Q: What surface of the target, an ABC transporter from Arthrobacter, does this nanobody cover?

A: It covers a patch of short helices, strands and loops, where exposed tryptophans lie among acidic side chains and glycines. All structures and rankings here come from computation, not experiment, so any statement about binding is a prediction.

Q: Here is the target, possibly a single domain of the protein: MELMGQVEHHDQLRAWARGDITAEAAVELLIRAFGGRFADRGNAWVVPDEPSAWVDWEKIPEWTGGLSGGERRFLLLAASLGGGEPADLSDVSMLDYALQDLLLDALRHAGGRRVF

And here is the starting nanobody, numbered sequentially like the target: EVQLVESGGGQVETGGSLRLSCQASGSIEDFYRLAWFRQRPGKEREFVATINRYGDVTTYGSSVKGRFTISRDNAKSTVYLQMNSLKPEDTAVYYCYAKELGSRSWGQGTQVTVSS

Here is the predicted structure of the unmutated complex.
Amino acid sequence: MELMGQVEHHDQLRAWARGDITAEAAVELLIRAFGGRFADRGNAWVVPDEPSAWVDWEKIPEWTGGLSGGERRFLLLAASLGGGEPADLSDVSMLDYALQDLLLDALRHAGGRRVF
Amino acid sequence: EVQLVESGGGQVETGGSLRLSCQASGSIEDFYRLAWFRQRPGKEREFVATINRYGDVTTYGSSVKGRFTISRDNAKSTVYLQMNSLKPEDTAVYYCYAKELGSRSWGQGTQVTVSS
């Protein structure tokens, strides 16, 4: 996968989320954490709409079984912010500091601050 | 939460037009995303159109762009989908969707059938 193709894909997800402040924040979580792995086109929740894509937040909980505990906790929190999926906010305490900081930025953005 | 009821579906010939309406049980002015999705026979749900809270950002699925127009009327608590130049592949159940912070609602759907 070419680097320019990944940048274009991420921008297409951002464009899809534009105007929906919690989806904007949650898409940034997918893009910025774990090298963008959870924003990749191979994930079941990244639904193709060529040349673009959109995120089906409702698919995320069923597809976390092969992930580390930290990955799973982070991803479920992102699905909660983006699409209202159930999540346990106490899971934030189990994430490393870099992921906690990213989540705080996402919450500021969702609350109306222009962080992203 | 808010209840959504779609109307305006029906049968129409190829090249024809229909206007779908989605009536909400309460105010929609605070909803960050109002959208239409559809499910074609034997297919998964797909994205059709969205409109943001302020009405100034719209996004369309690639297969409907240029033919469909989403709009909102906050005074009537109603979301519309104007569908022009209809094709047989537009045959589907169309669902209204509304999202506010931490909350989402789906309508029960309205059938659109486009004949050859």
């Amino acid at each position: 996968m070419e680097l320019m193709g990944q940048v274009e894909h991420h921008d297409q997800l951002r464009a899809w989320a534009r105007g929906d402040i919690t989806a904007e924040a949650a898409v940034e979580l997918l893009i910025r954490a774990f090298g963008g792995r959870f924003a990749d086109r191979g994930n079941a929740w990244v639904v193709p709409d060529e040349p673009s894509a959109w995120v089906d937040w409702e698919k995320i909980p069923e597809w976390t079984g092969g992930l580390s505990g930290g990955e799973r906790r982070f991803l479920l929190l992102a699905a909660s912010l983006g699409g209202g999926e159930p999540a346990d906010l106490s899971d934030v305490s189990m994430l490393d500091y870099a992921l906690q900081d990213l989540l705080l930025d996402a919450l500021r953005h969702a609350g109306g601050r222009r962080v992203f | 939460e808010v209840q959504l009821v779609e109307s305006g579906g029906g049968q129409v010939e190829t090249g024809g037009s229909l206007r779908l309406s989605c009536q909400a049980s309460g105010s929609i002015e605070d909803f960050y995303r109002l959208a239409w999705f559809r499910q074609r026979p034997g297919k998964e749900r797909e994205f059709v159109a969205t409109i943001n809270r302020y009405g100034d950002v719209t996004t369309y699925g690639s297969s409907v762009k240029g033919r469909f127009t989403i709009s909102r009327d906050n005074a009537k608590s109603t979301v519309y989908l104007q569908m022009n130049s209809l094709k047989p592949e537009d045959t589907a159940v169309y669902y209204c969707y509304a999202k506010e912070l931490g909350s989402r609602s789906w309508g029960q759907g309205t059938q659109v059938t486009v004949s050859s």

How do they meet?

A: The binder's framework rests on target W16 and W54 and pairs charges with D56, E58 and K59. CDR1 and CDR2 cover the target's 16–21 stretch, while CDR3 reaches D20, T22, E58 and the 82–85 segment. Each trial makes swaps in the binder and is compared with the parent sequence, the best design so far.

Q: What do T59S in CDR2 and R104K in CDR3 do?

A: The design ranks higher and becomes the parent sequence. Position 59 still grazes target A15 and W16. K104 keeps the salt bridges to target E58 and E85 but loses arginine's hydrogen bonds to the G83 and G84 backbone, so the contacts don't explain the gain.

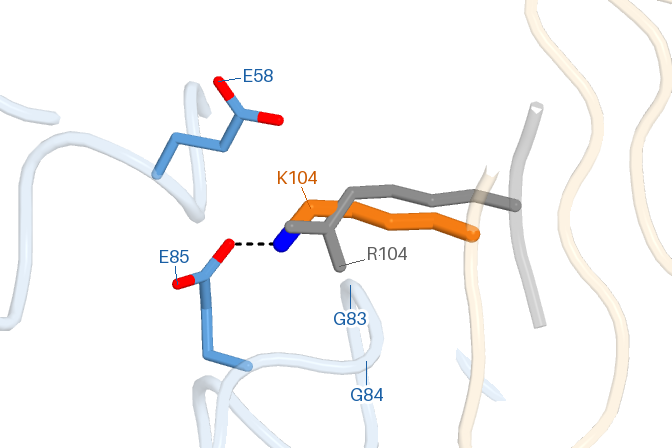
R104K near target E58, G83, G84 and E85, with the old side chain gray, the new one orange and target residues blue. Each close-up shows one of several predicted models, with close polar atoms joined by dashes; some don't hold up in repeat predictions, and the text doesn't count them.

Q: What about V57I in CDR2 with K104R?

A: Together they rank lower. V57 lies against target G19 and K104 pairs with E58 and E85, but the variant cannot be placed reliably, so these conservative swaps leave no contacts to interpret.

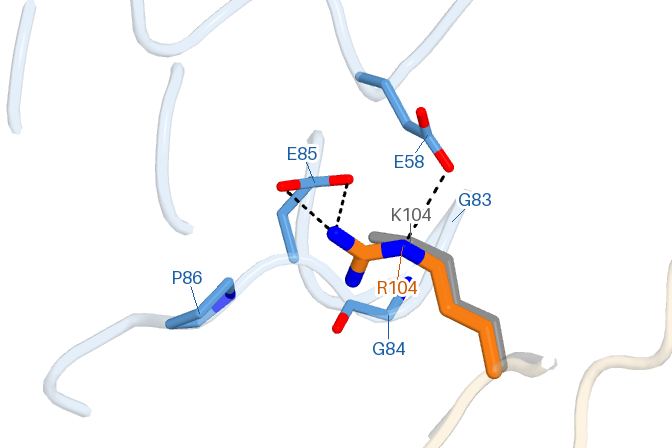
K104R beside target E58, G84 and E85.

Q: And Y32N and R33M in CDR1, with S59T and E100R?

A: This set ranks far higher and is carried forward. N32 only brushes target I21, where tyrosine packed. M33 stays against target D20 but gives up arginine's salt bridge and its contacts with W16. T59 changes little, and R100 skims target G84. Elsewhere, binder N52 gains a hydrogen bond to the target's G19 backbone, and K99 settles against G82. Less bulk in CDR1, or a charge reversal at 100 suited to the acidic surface, may help, but no swap is isolated.

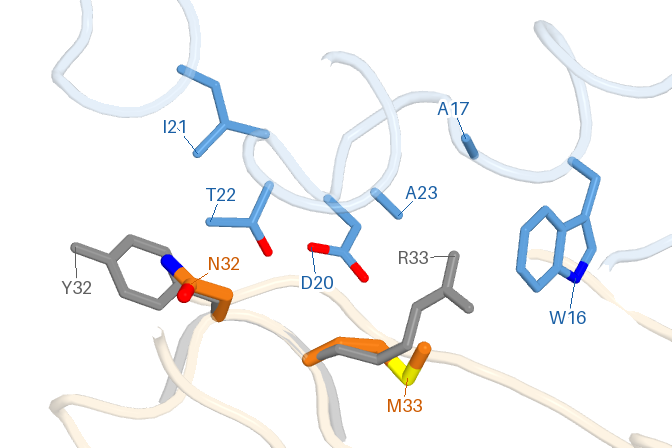
R33M and Y32N near target W16, D20 and I21.

Q: How do N32S and G102D fare?

A: They rank far lower. S32 adds a hydrogen bond to target D20, while D102 in CDR3 loses glycine's light touch on S80 and G84. Another negative charge near this acidic target may be unwelcome.

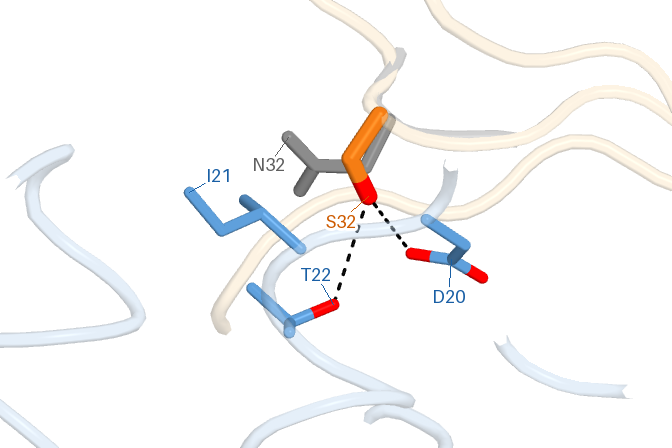
N32S beside target D20, I21 and T22.

Q: Suppose N32L comes with K99R, G102T and S103T?

A: The ranking is lower. L32 packs against target T22, but both threonines lose touch with G84. R99 retains lysine's bonds to target D20 and T22 yet loses its hold on G82, suggesting that the broader arginine tip fits less well.

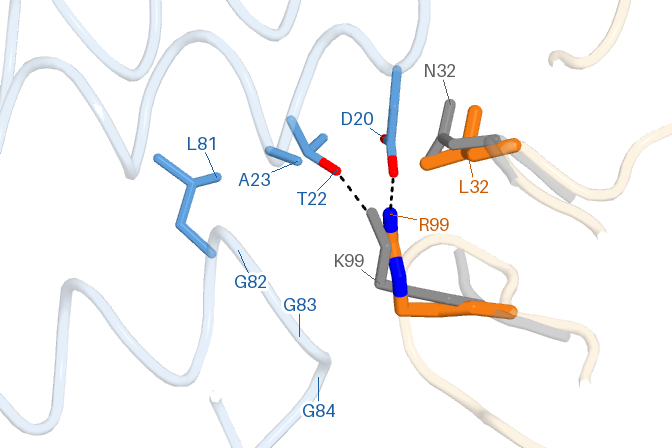
K99R and N32L near target D20, T22 and G82.

Q: What happens with N32F and G102N?

A: That pair ranks far lower. F32 presses on target D20 and T22, and N102 makes no lasting contact. Binder N52 loses its hydrogen bond to target G19, and K99 its packing on G82, so the ring may be displacing neighbors.

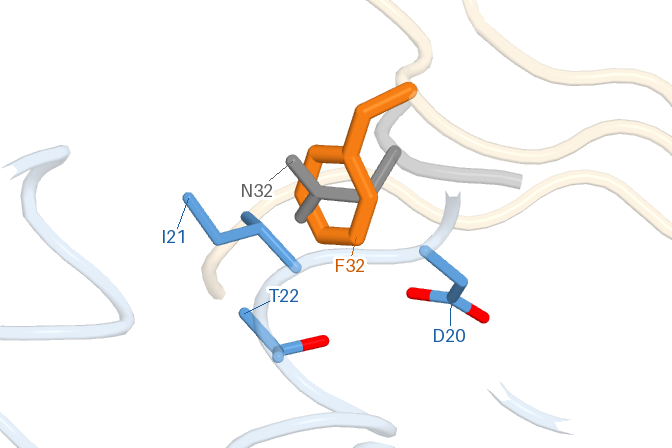
N32F beside target D20, I21 and T22.

Q: How about M33S, V57I and K104R?

A: The combination ranks higher, giving a new parent sequence. Unlike methionine, S33 offers a hydroxyl that hydrogen-bonds to target D20. I57 covers target R18 and G19 as valine does, and R104 keeps the salt bridges while shifting its packing from E58 to G84. Binder N52 loses its hydrogen bond. Since V57I and K104R ranked lower earlier, serine is a plausible contributor, though the background has changed too.

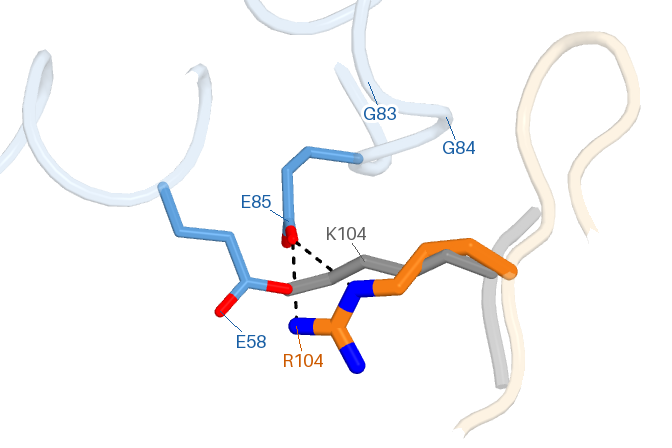
K104R near target E58, G84 and E85.

Q: What comes of I57A, K99R and R104Q?

A: They rank far lower, with no dependable binding arrangement predicted. Alanine offers less surface to target R18 and G19, glutamine cannot form salt bridges with E58 and E85, and arginine replaces the lysine linking D20 to G82. Any of these could matter.

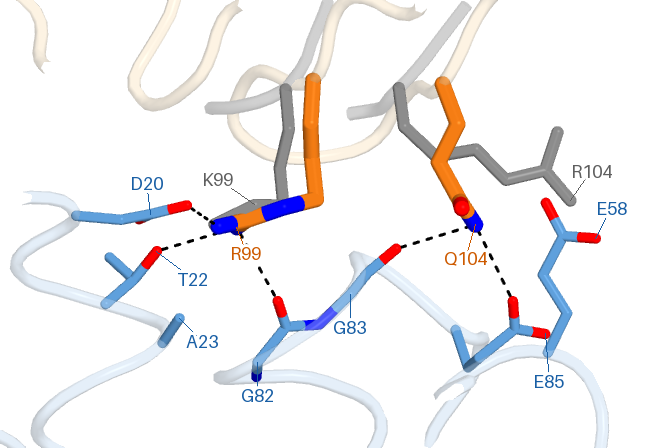
K99R and R104Q near target D20, E58, G82 and E85.

Q: And I57V, K99R and L101V?

A: This variant ranks lower. V57 preserves isoleucine's contacts, but the shorter V101 no longer reaches target L81, removing a hydrophobic contact. R99 keeps lysine's polar bonds but packs less against target G82, and binder S33 loses its packing on D20.

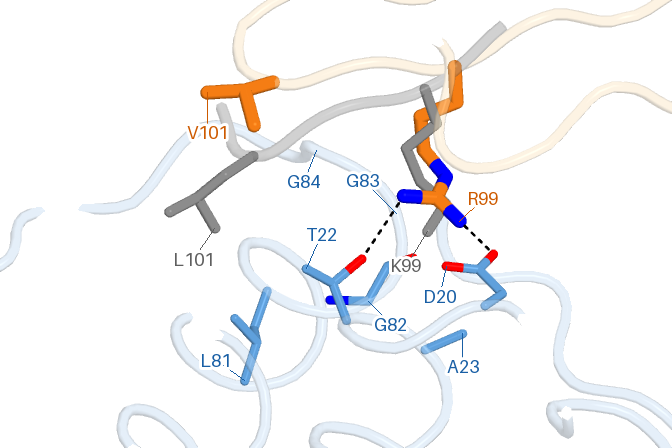
K99R and L101V near target D20, L81 and G82.

Q: What about N32D with Y97R, at the base of CDR3?

A: It ranks higher, and both swaps join the parent sequence. D32 turns a glancing contact into a hydrogen bond with target T22, whose hydroxyl suits a carboxylate. R97 lies loosely near target D20, whereas tyrosine grazed G83, and may help through its charge. Binder R104 also gains packing on target E85.

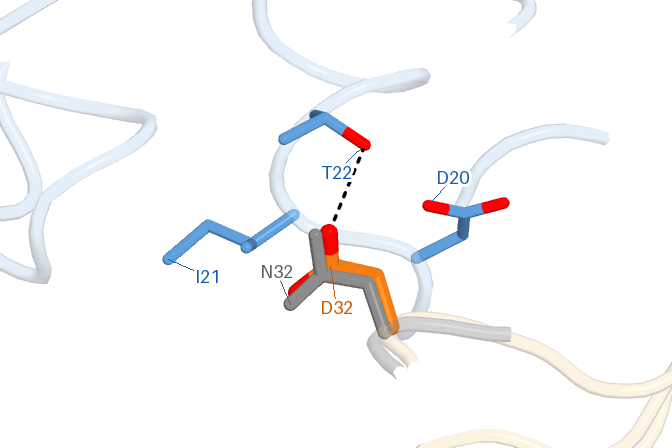
N32D beside target D20, I21 and T22.

Q: How do N52Y, T59R and R97K do?

A: They rank far lower, and the complex cannot be modelled with confidence. In the parent sequence, N52 sits on target G19 and T59 on W16, so larger side chains may crowd CDR2. K97 preserves the charge near target D20.

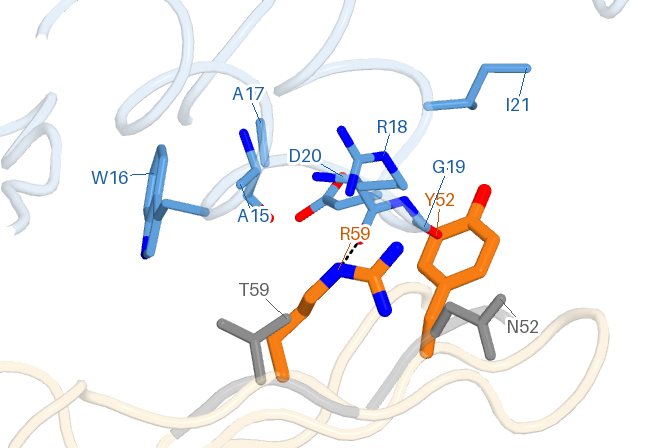
T59R and N52Y near target W16, R18 and G19.

Q: What if N52Q comes with G102V and S103G?

A: The result ranks far lower. Q52 still meets target G19, but V102 loses touch with the 84–86 loop, and position 103 loses its backbone hydrogen bond to G84. Binder D32 also lets go of target T22, and S62 of the D49 backbone. Moving the flexible glycine may reshape CDR3.

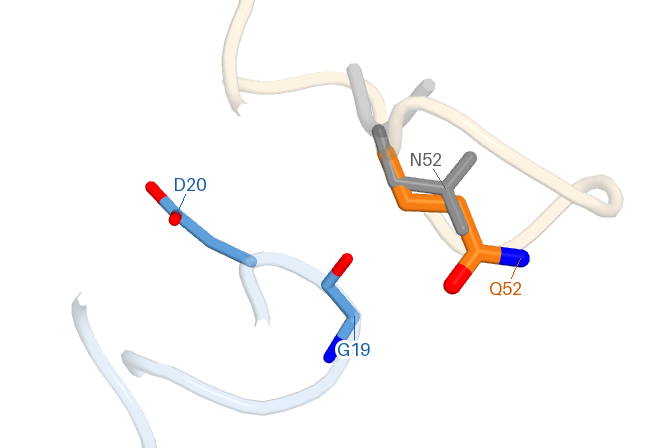
N52Q beside target G19 and D20.

Q: And D32Q, K99S, G102Y and R104N?

A: These rank far lower, with no trustworthy placement. They remove the positive charges facing target D20, E58 and E85, a likely cause, although the changes facing T22 and the 84–86 loop may contribute.

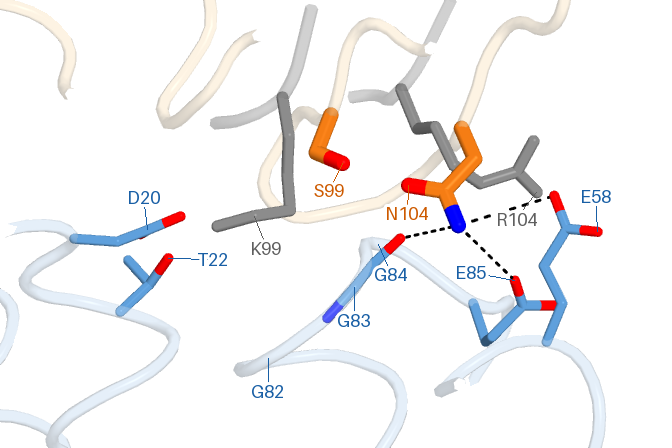
R104N and K99S near target D20, E58 and E85.

Q: What do E29S in CDR1 and R104Q do?

A: They leave the design ranked lower. Position 29 has no stable target contact either way. Q104 hydrogen-bonds to target E58 and the G83 backbone but forfeits the salt bridges, probably the main cost. Binder L101 gains contact with target T22, while D32 loses its bond there.

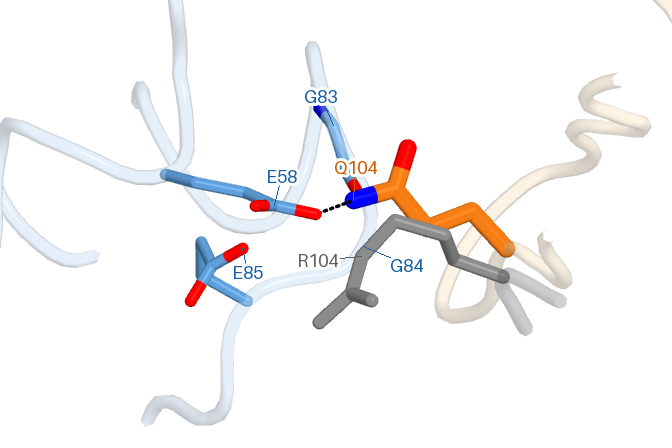
R104Q beside target E58, G83 and E85.

Q: How about T59V and G102Y?

A: The ranking is essentially unchanged, so the parent sequence stays. V59, shaped like threonine, still rests on target W16. Y102 only skims target S80, G84, E85, A87 and L89, and binder R104 loses packing on E85. Position 102 can apparently accommodate a ring.

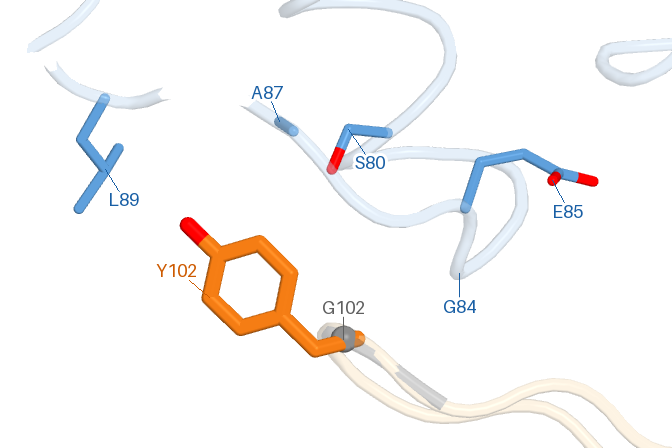
G102Y near target S80, G84, E85, A87 and L89.

Q: What happens with S33Y and R97N?

A: The pair ranks far lower. Y33 touches target D20 without serine's hydrogen bond, and N97 removes a nearby positive charge. Binder D32 loses its bond to target T22, and K99 its packing on G82 and G83, which suggests a disturbed fit around D20.

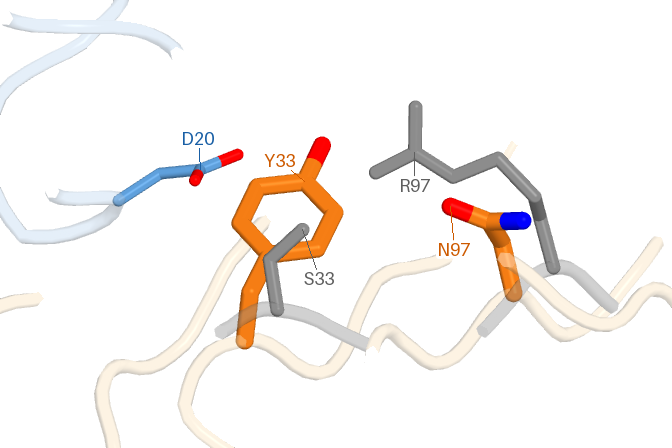
S33Y and R97N beside target D20.

Q: And T59N with R104Y?

A: That design ranks far lower. N59 trades packing on target W16 for backbone hydrogen bonds to W16 and R18. Y104 lies against target W57 and G83, abandoning the salt bridges to E58 and E85. Binder R45 loses its pairing with target D56, and D32 its bond to T22. The new contacts seem not to compensate for the lost charge pairs.

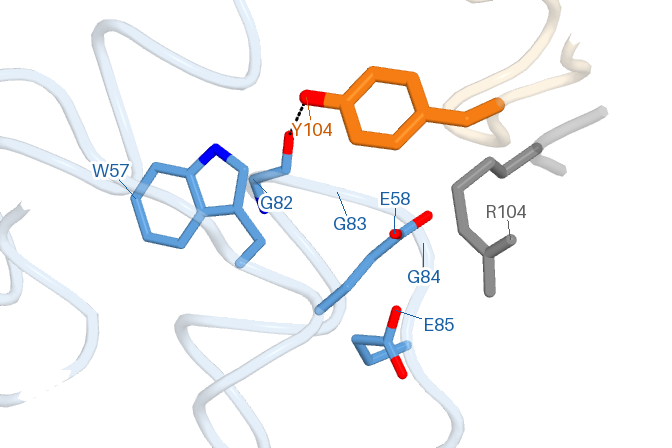
R104Y near target W57, E58, G83 and E85.

Q: Which design is best overall?

A: The one formed by N32D and Y97R ranks far higher than the start and has a confidently predicted interface. Its net swaps are Y32D, R33S, V57I, Y97R and E100R, giving this sequence: EVQLVESGGGQVETGGSLRLSCQASGSIEDFDSLAWFRQRPGKEREFVATINRYGDITTYGSSVKGRFTISRDNAKSTVYLQMNSLKPEDTAVYYCRAKRLGSRSWGQGTQVTVSS

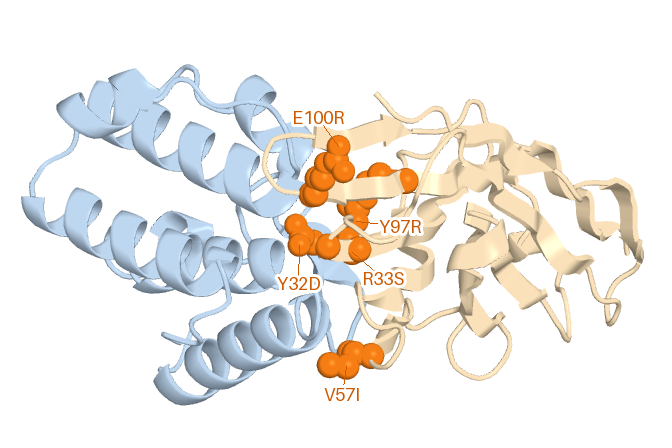
The final complex, with the target pale blue, the binder pale orange and side chains that differ from the start as orange spheres.

Q: What does this target want from a binder?

A: The predictions favor positive charges facing its acids: lysine at binder 99, linking target D20, T22 and G82, and arginine or lysine at 104 for E58 and E85. They favor small polar CDR1 residues, D32 for target T22 and S33 for D20. The best design also packs N52 and I57 on target G19, T59 on W16 and L101 on L81.

Its framework, never varied, supplies aromatic F37 and F47 for the target's tryptophans, charged E44 and R45 for K59, D56 and E58, and hydrogen bonds from S62 to D49 and W106 to E58.

The predictions disfavor a neutral residue at binder 104, arginine at 99, a shorter side chain at 101 and added bulk at 32, 33 or 52. Because the swaps always come in groups, these preferences remain inferences.